# Shaping antibody loops against an Arabidopsis Mediator subunit

A tyrosine on one of the target's helices offers a binder both a ring to lean on and a hydroxyl to hydrogen-bond with. It belongs to a mostly helical site on an Arabidopsis thaliana Mediator of RNA polymerase II transcription subunit. All structures and binding outcomes here come from computation, not measurement.

Target: MENENGDDWREEVFQKLRSMRERYLPHVTDVYQRLADKLNHEESLPQQQRSKHFDKFQSMKTNIEQLIQVLSLRKRNIMPILKDCRWDYYEKRIIYFLITLRTGWEDSTAKAASRSVS

Starting antibody Fv: VH: EVQLQQPGPVLVKPGASVRMSCKASGYTFTEHSMNWVKQSHGKSLEWIGIINPKNGNTKYNQKFKGKATLTVDTSSSTAYMELNSLTSEDSAVYYCTRLFNLFSSENPNDYWGQGTSVTVSS VL: DVVLTQTPLSLPVNIGDQASISCKSTKSLVNFLDFNSLDWYLQKPGQSPQLLIYLASNRYSGVPDRFSGSGSGTDFTLKISRVEAEDLGVYYCFQNYNLRTFGSGTKLEIK

Predicted structure:
């Protein structure tokens, strides 16, 4: 029998997501906007003039969009499939993701000027 | 209960434009994105694009950029798609749909309109 | 961009047979939370498509348990353990990981 205390877990997930939203959403949104601007510029170019990393940046943009959607979930929209999600693990992935995107842009800029050493 | 109402068959001439509607009821229109899907006779489904009714933002399948334009009228809870410069290749059934998306800020069920058949002939 | 290729394109069966439909993606569909963003739809003759399976393996409300989905990453399978007449139609896989894409379709039909 499902759910005699079914909303306790939903409230717990919601409170975790709210905490993560408050800490990370401004940073995630900033990274998203920078990436979207870069990709919009490259989409206006002929395909052969686009960065070799264009597909990678499109994939990153998709991941950030999904992250924003997750962080913005209302309590009533938190489905049972998310009940046992490892939110602490995914919080660490958000931090790693933000650092990786900043580093990736810096490395990409360095490669555009000269061949980089990884 | 959610309903997406689409008009019946439309016959149009090559080179013309057509604007078809999708009237939503049974939910808060601005809280769910609307998708459009093309199905040519005997062929696969093709996603055309999505519009967010809250802010009017759109994303399109590259194939349909310049061909399709998605808009909404929030006062009437109606989504619209306009197809321009029609050719026989545009003859198809066009669906509006609230495709399932676990990560939406809404918790939508999957709902489809009945489809509008567009026939382009001289 | 993501392309979904289904095999077979046509699947003739007898009532009571098991059916198996493959969907392959050119890119991984694993999202940020490790869900596979791959759904299955059935379009019965004369009807709009209807959702059967979401996130690779989860049956949508009201879908009989003879339908099952499996797979991860780029390779996915829909199985019907015992085909019934009401199962006939065209099956599509669908991804919403990067924009949205329908598969090529598999027509399930009587031999």
């Amino acid at each position: 029998m499902e759910n005699e205390n079914g909303d306790d877990w939903r409230e717990e997930v919601f409170q975790k997501l709210r905490s993560m939203r408050e800490r990370y959403l401004p940073h995630v949104t900033d990274v998203y906007q920078r990436l979207a601007d870069k990709l919009n510029h490259e989409e206006s170019l002929p395909q052969q003039q686009r960065s070799k990393h264009f597909d990678k940046f499109q994939s990153m943009k998709t991941n950030i969009e999904q992250l924003i959607q997750v962080l913005s979930l209302r309590k009533r929209n938190i489905m049972p499939i998310l009940k046992d999600c490892r939110w602490d693990y995914y919080e660490k992935r958000i931090i790693y993701f933000l650092i990786t995107l900043r580093t990736g842009w810096e490395d990409s800029t360095a490669k555009a000027a000269s061949r980089s050493v990884s | 209960e959610v309903q997406l109402q689409q008009p019946g068959p439309v016959l149009v001439k090559p080179g013309a434009s057509v604007r078809m509607s999708c009237k939503a009821s049974g939910y808060t229109f601005t809280e769910h994105s609307m998708n459009w899907v093309k199905q040519s006779h005997g062929k696969s489904l093709e996603w055309i694009g999505i519009i967010n009714p809250k802010n009017g933002n759109t994303k399109y399948n590259q194939k349909f950029k310049g061909k399709a334009t998605l808009t909404v009228d929030t006062s009437s809870s109606t989504a619209y798609m306009e197809l321009n410069s029609l050719t026989s290749e545009d003859s198809a059934v066009y669906y509006c749909t609230r495709l399932f998306n676990l990560f939406s800020s809404e918790n939508p069920n999957d709902y489809w309109g009945q489809g509008t058949s567009v026939t382009v002939s001289s | 961009d993501v392309v979904l290729t289904q095999t077979p394109l046509s699947l003739p069966v007898n009532i009571g047979d098991q059916a198996s439909i493959s969907c392959k993606s050119t890119k991984s569909l694993v999202n940020f939370l490790d869900f596979n963003s791959l759904d299955w739809y059935l379009q019965k003759p004369g009807q709009s498509p209807q959702l059967l399976i979401y996130l690779a393996s989860n049956r949508y409300s009201g879908v009989p348990d003879r339908f099952s989905g499996s797979g991860s990453g780029t390779d996915f399978t829909l199985k019907i353990s015992r085909v019934e007449a009401e199962d006939l139609g065209v099956y599509y896989c669908f991804q919403n990981y990067n924009l949205r894409t329908f598969g090529s379709g598999t027509k399930l039909e009587i031999k």

Numbering runs sequentially along each chain. Each step modifies, and is compared with, the best design so far.

## The loops around the target's helices

What does heavy-chain E31->Y / light-chain Y97->R do?

Prediction: affinity is expected to fall sharply. Heavy-chain E31, in CDR-H1, has no steady contact, while light-chain Y97, in CDR-L3, hydrogen-bonds to target N63. Swapping that ring for a flexible cation may disrupt the bond, but the variant yields no reliable complex to inspect.

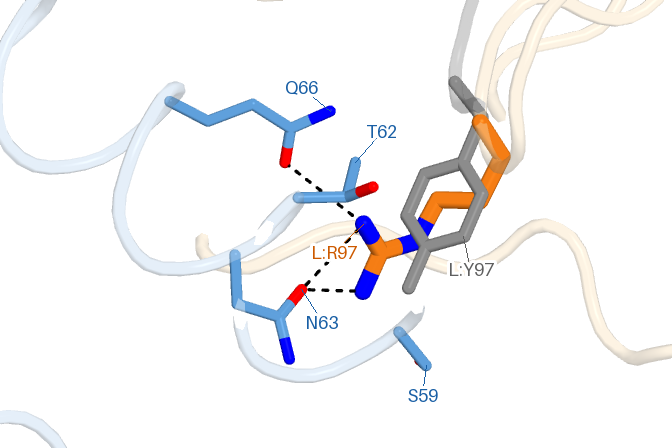
Light-chain Y97->R near target S59, T62, N63 and Q66, with the old side chain gray, the new one orange and target residues blue. Throughout, dashed lines are the polar contacts of just the one model drawn; some don't hold up in repeat predictions, and the text doesn't count them.

How does heavy-chain F103->K / light-chain F32->V fare?

Prediction: it underperforms badly in silico. Heavy-chain F103 (CDR-H3) rests on target Q69 and V70, and light-chain F32 (CDR-L1) on target L67. A charge and a smaller side chain plausibly cover these surfaces poorly, though the variant cannot be placed with confidence.

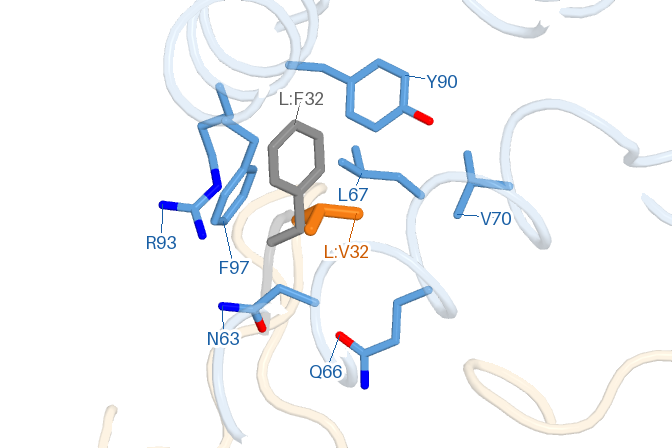
Light-chain F32->V near target L67, Y90 and R93.

And heavy-chain S104->I / light-chain L33->F?

Prediction: computed binding is much weaker. Heavy-chain S104 only grazes target L73, whereas light-chain L33 nestles against target W87 and Y90. Either larger replacement could crowd the interface; with no dependable model, the cause stays open.

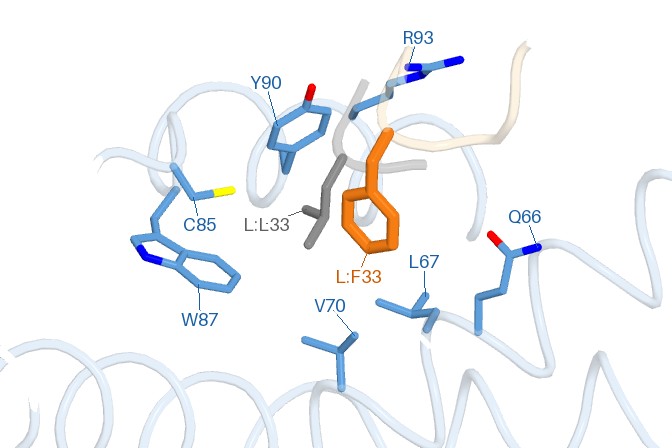
Light-chain L33->F near target V70, W87 and Y90.

## CDR-H3 and the neighboring loops

What follows from heavy-chain L102->V / light-chain N98->Y?

Prediction: the pair is expected to enhance affinity, and both substitutions stay. The shorter heavy-chain V102 keeps target M79 but gives up I81. Light-chain N98 only brushes target T62, while Y98 lies against target S59. The ring's added surface may help, but neither substitution is tested alone.

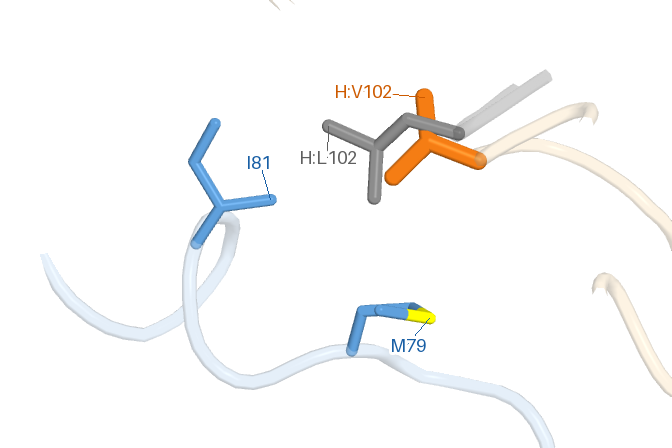
Heavy-chain L102->V beside target M79 and I81.

What about heavy-chain P53->S / N109->D, in CDR-H2 and CDR-H3?

Prediction: modelled affinity rises, and both are carried forward. Neither position touches the target steadily, before or after. Heavy-chain P108 gains target N77 while heavy-chain F100 leaves target M79, so the effect may be indirect, through loop shape.

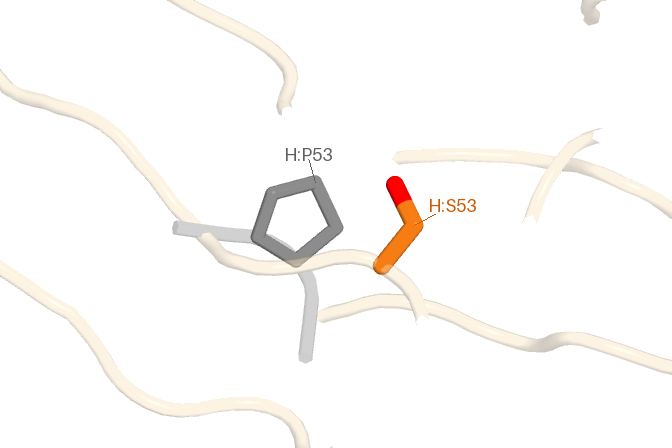
Heavy-chain P53->S, with no target residue near enough to draw.

## The hydrophobic surface from V70 to Y90 on the target

Does heavy-chain V102->M / F103->Y change the picture?

Prediction: computed affinity is about the same, so neither is kept. The longer heavy-chain M102 trades target M79 for I81 and L82. Heavy-chain Y103 retains target V70 and adds the polar Q66 and Q69, but heavy-chain S104 loses target Q69. Contacts seem redistributed more than improved.

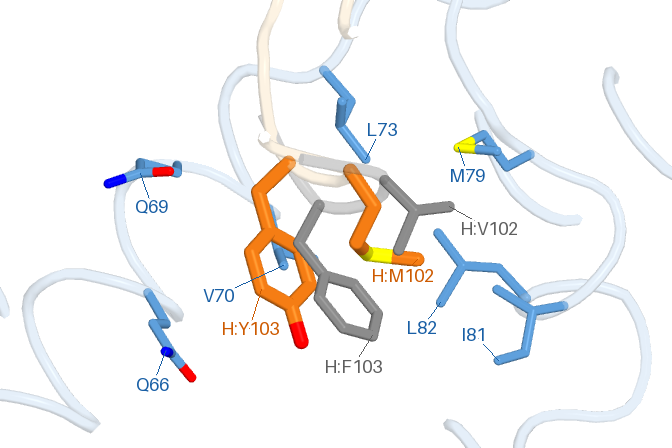
Heavy-chain V102->M / F103->Y among target Q66, Q69, V70, M79, I81 and L82.

Next, light-chain F35->W / L55->P, in CDR-L1 and CDR-L2?

Prediction: it performs about equally in silico and is set aside. Light-chain W35 covers target I81 and L82 just as phenylalanine does, and light-chain P55 still meets target I81. This greasy patch appears to accept varied nonpolar shapes.

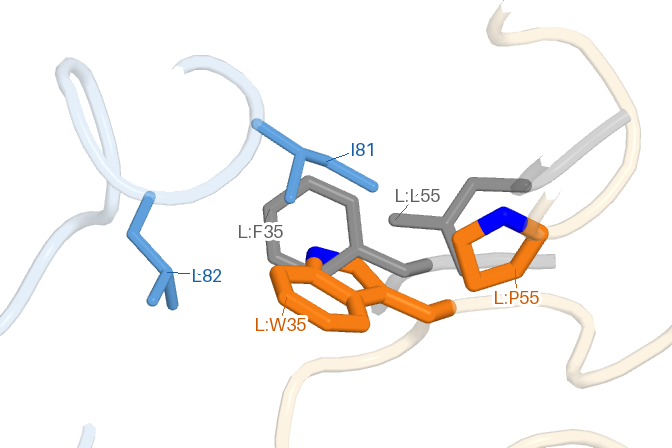
Light-chain F35->W / L55->P against target I81 and L82.

What if the pair is light-chain L33->F / F35->W?

Prediction: predicted binding is weaker. Light-chain W35 again keeps its partners, while light-chain F33 holds target Y90 but exchanges W87 for L67 and V70. Since W35 was tolerated in the previous pairing, suspicion falls on the ring at 33.

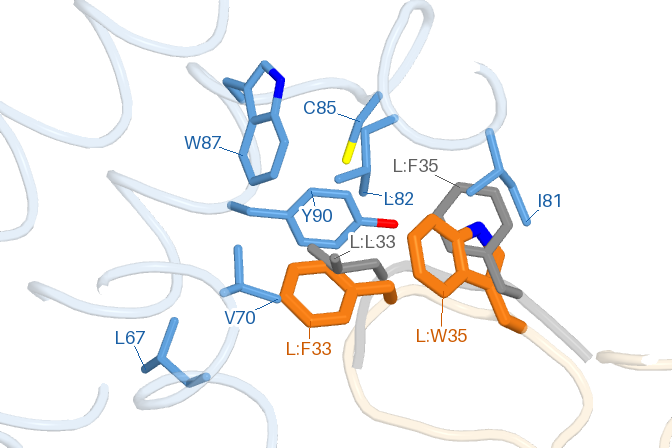
Light-chain L33->F / F35->W near target L67, V70, I81, L82, W87 and Y90.

How does heavy-chain F103->Y / light-chain L33->W compare?

Prediction: it is expected to reduce affinity greatly. Heavy-chain Y103 repeats its earlier contacts. Light-chain W33 keeps target W87 and Y90 and adds L67 and V70, yet heavy-chain N101 loses its hydrogen bond to target Q69. Touching more need not mean fitting better: the bulky indole may displace neighboring loops.

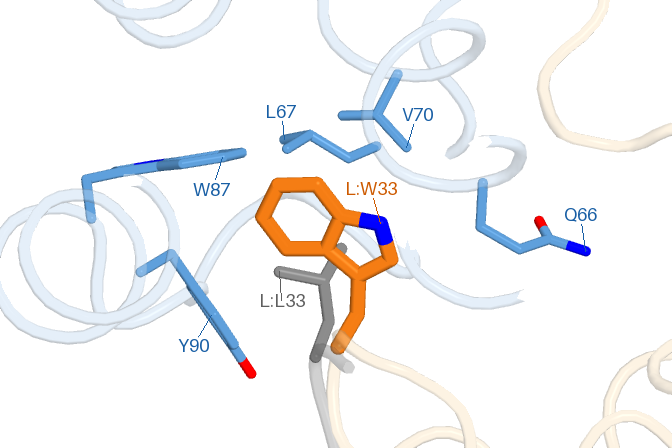
Light-chain L33->W among target L67, V70, W87 and Y90.

## The polar rim

Where does heavy-chain K59->G / light-chain L55->F lead?

Prediction: modelled affinity holds roughly level, and the pair is not adopted. Glycine removes the CDR-H2 salt bridge to target E65, while light-chain F55 keeps target I81. The bridge may be dispensable, or offset by a new one between heavy-chain E106 and target R74.

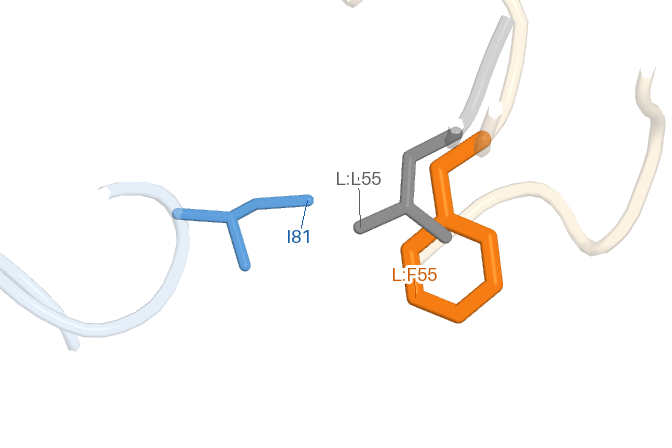
Light-chain L55->F beside target I81.

What comes of heavy-chain N101->S / P108->G, both in CDR-H3?

Prediction: it outperforms the best design so far in silico, and both are retained. The smaller residues give up a hydrogen bond to target Q69 and contact with target N77, respectively. However, heavy-chain F100 regains target M79, and heavy-chain V102 extends to target I81 and L82. A more pliable loop may settle better onto this hydrophobic patch.

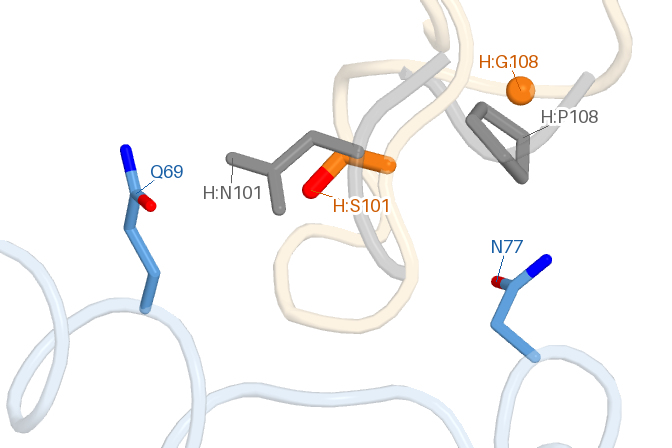
Heavy-chain N101->S / P108->G near target Q69 and N77.

## Where CDR-H3 and CDR-L1 meet the target

What happens with heavy-chain F100->N / light-chain L33->H?

Prediction: predicted affinity falls steeply. Heavy-chain N100 loses the phenylalanine's contact with target M79. Light-chain H33 still hydrogen-bonds to target Y90 but leaves W87, and light-chain D34 loses its own bond to that tyrosine. Both substitutions bring polar groups to nonpolar partners, a likely mismatch.

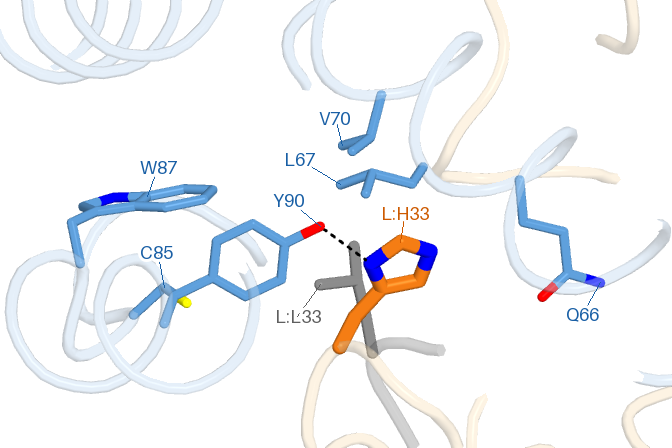
Light-chain L33->H near target V70, W87 and Y90.

Suppose both stay aromatic, with heavy-chain F100->Y / light-chain F32->H?

Prediction: computed binding is far weaker. Heavy-chain Y100 scarcely reaches target M79. Light-chain F32 lies against target N63, L67, R93 and I94; histidine keeps only L67 of these packing partners and adds Y90. Light-chain L33 and D34 lose their hydrogen bonds to target Y90. Aromaticity alone seems insufficient.

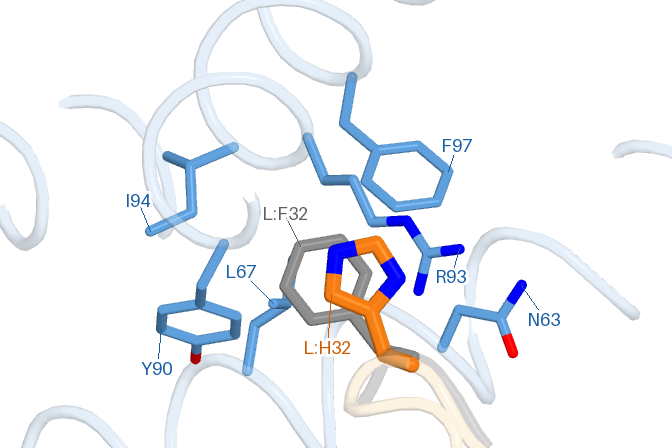
Light-chain F32->H near target N63, L67, Y90, R93 and I94.

And larger side chains, heavy-chain V102->F / light-chain F32->W?

Prediction: the pair underperforms by a wide margin in silico. Heavy-chain V102 already fits against target M79, I81 and L82, and light-chain F32 has close neighbors too. Crowding is plausible, but no trustworthy complex emerges to show it.

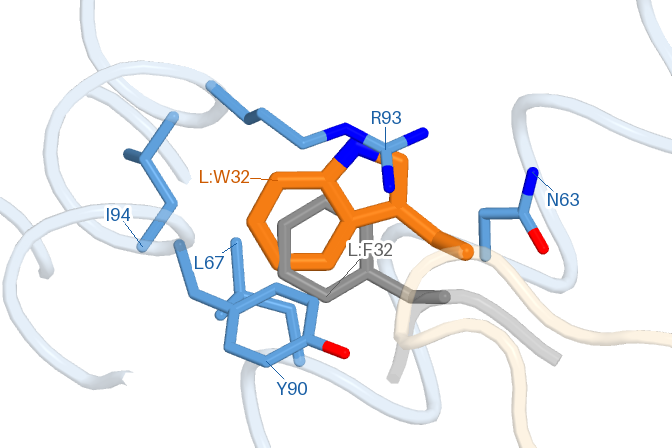
Light-chain F32->W near target N63, L67, Y90, R93 and I94.

## What this target wants

The best design carries heavy-chain P53->S / N101->S / L102->V / P108->G / N109->D and light-chain N98->Y. Its interface is modelled confidently, and its predicted binding is much stronger than the start's.

Final design: VH: EVQLQQPGPVLVKPGASVRMSCKASGYTFTEHSMNWVKQSHGKSLEWIGIINSKNGNTKYNQKFKGKATLTVDTSSSTAYMELNSLTSEDSAVYYCTRLFSVFSSENGDDYWGQGTSVTVSS VL: DVVLTQTPLSLPVNIGDQASISCKSTKSLVNFLDFNSLDWYLQKPGQSPQLLIYLASNRYSGVPDRFSGSGSGTDFTLKISRVEAEDLGVYYCFQNYYLRTFGSGTKLEIK

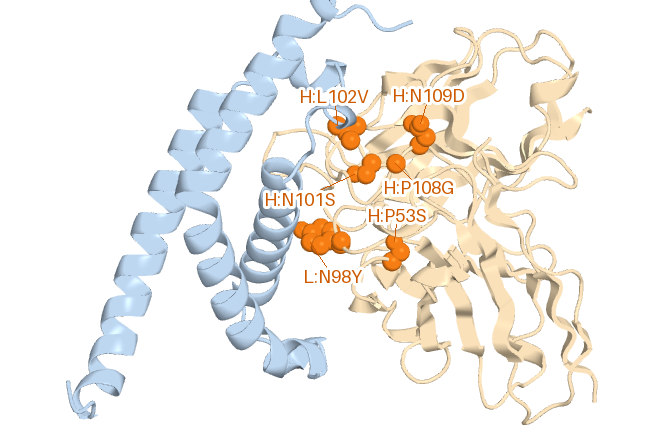
The final complex, with the target pale blue, the binder pale orange and changed side chains as orange spheres.

The predictions favor a conserved CDR-L1: light-chain F32 against target L67 and I94, L33 against target W87 and Y90, and the acidic D34 bonding to target Y90 and R93. Light-chain tyrosines at 97 and 98 cover the polar helix around target S59 to Q66.

On target M79, I81 and L82, they favor nonpolar side chains: heavy-chain F100, a moderate-sized residue such as valine at heavy-chain 102, and an aromatic at light-chain 35. Heavy-chain 103 suits a ring over target V70, with small residues at heavy-chain 101 and 108.

They argue against rings at light-chain 33, replacing light-chain F32, and added polarity at heavy-chain 100. Because every substitution came with a partner, these single-position preferences remain inferences.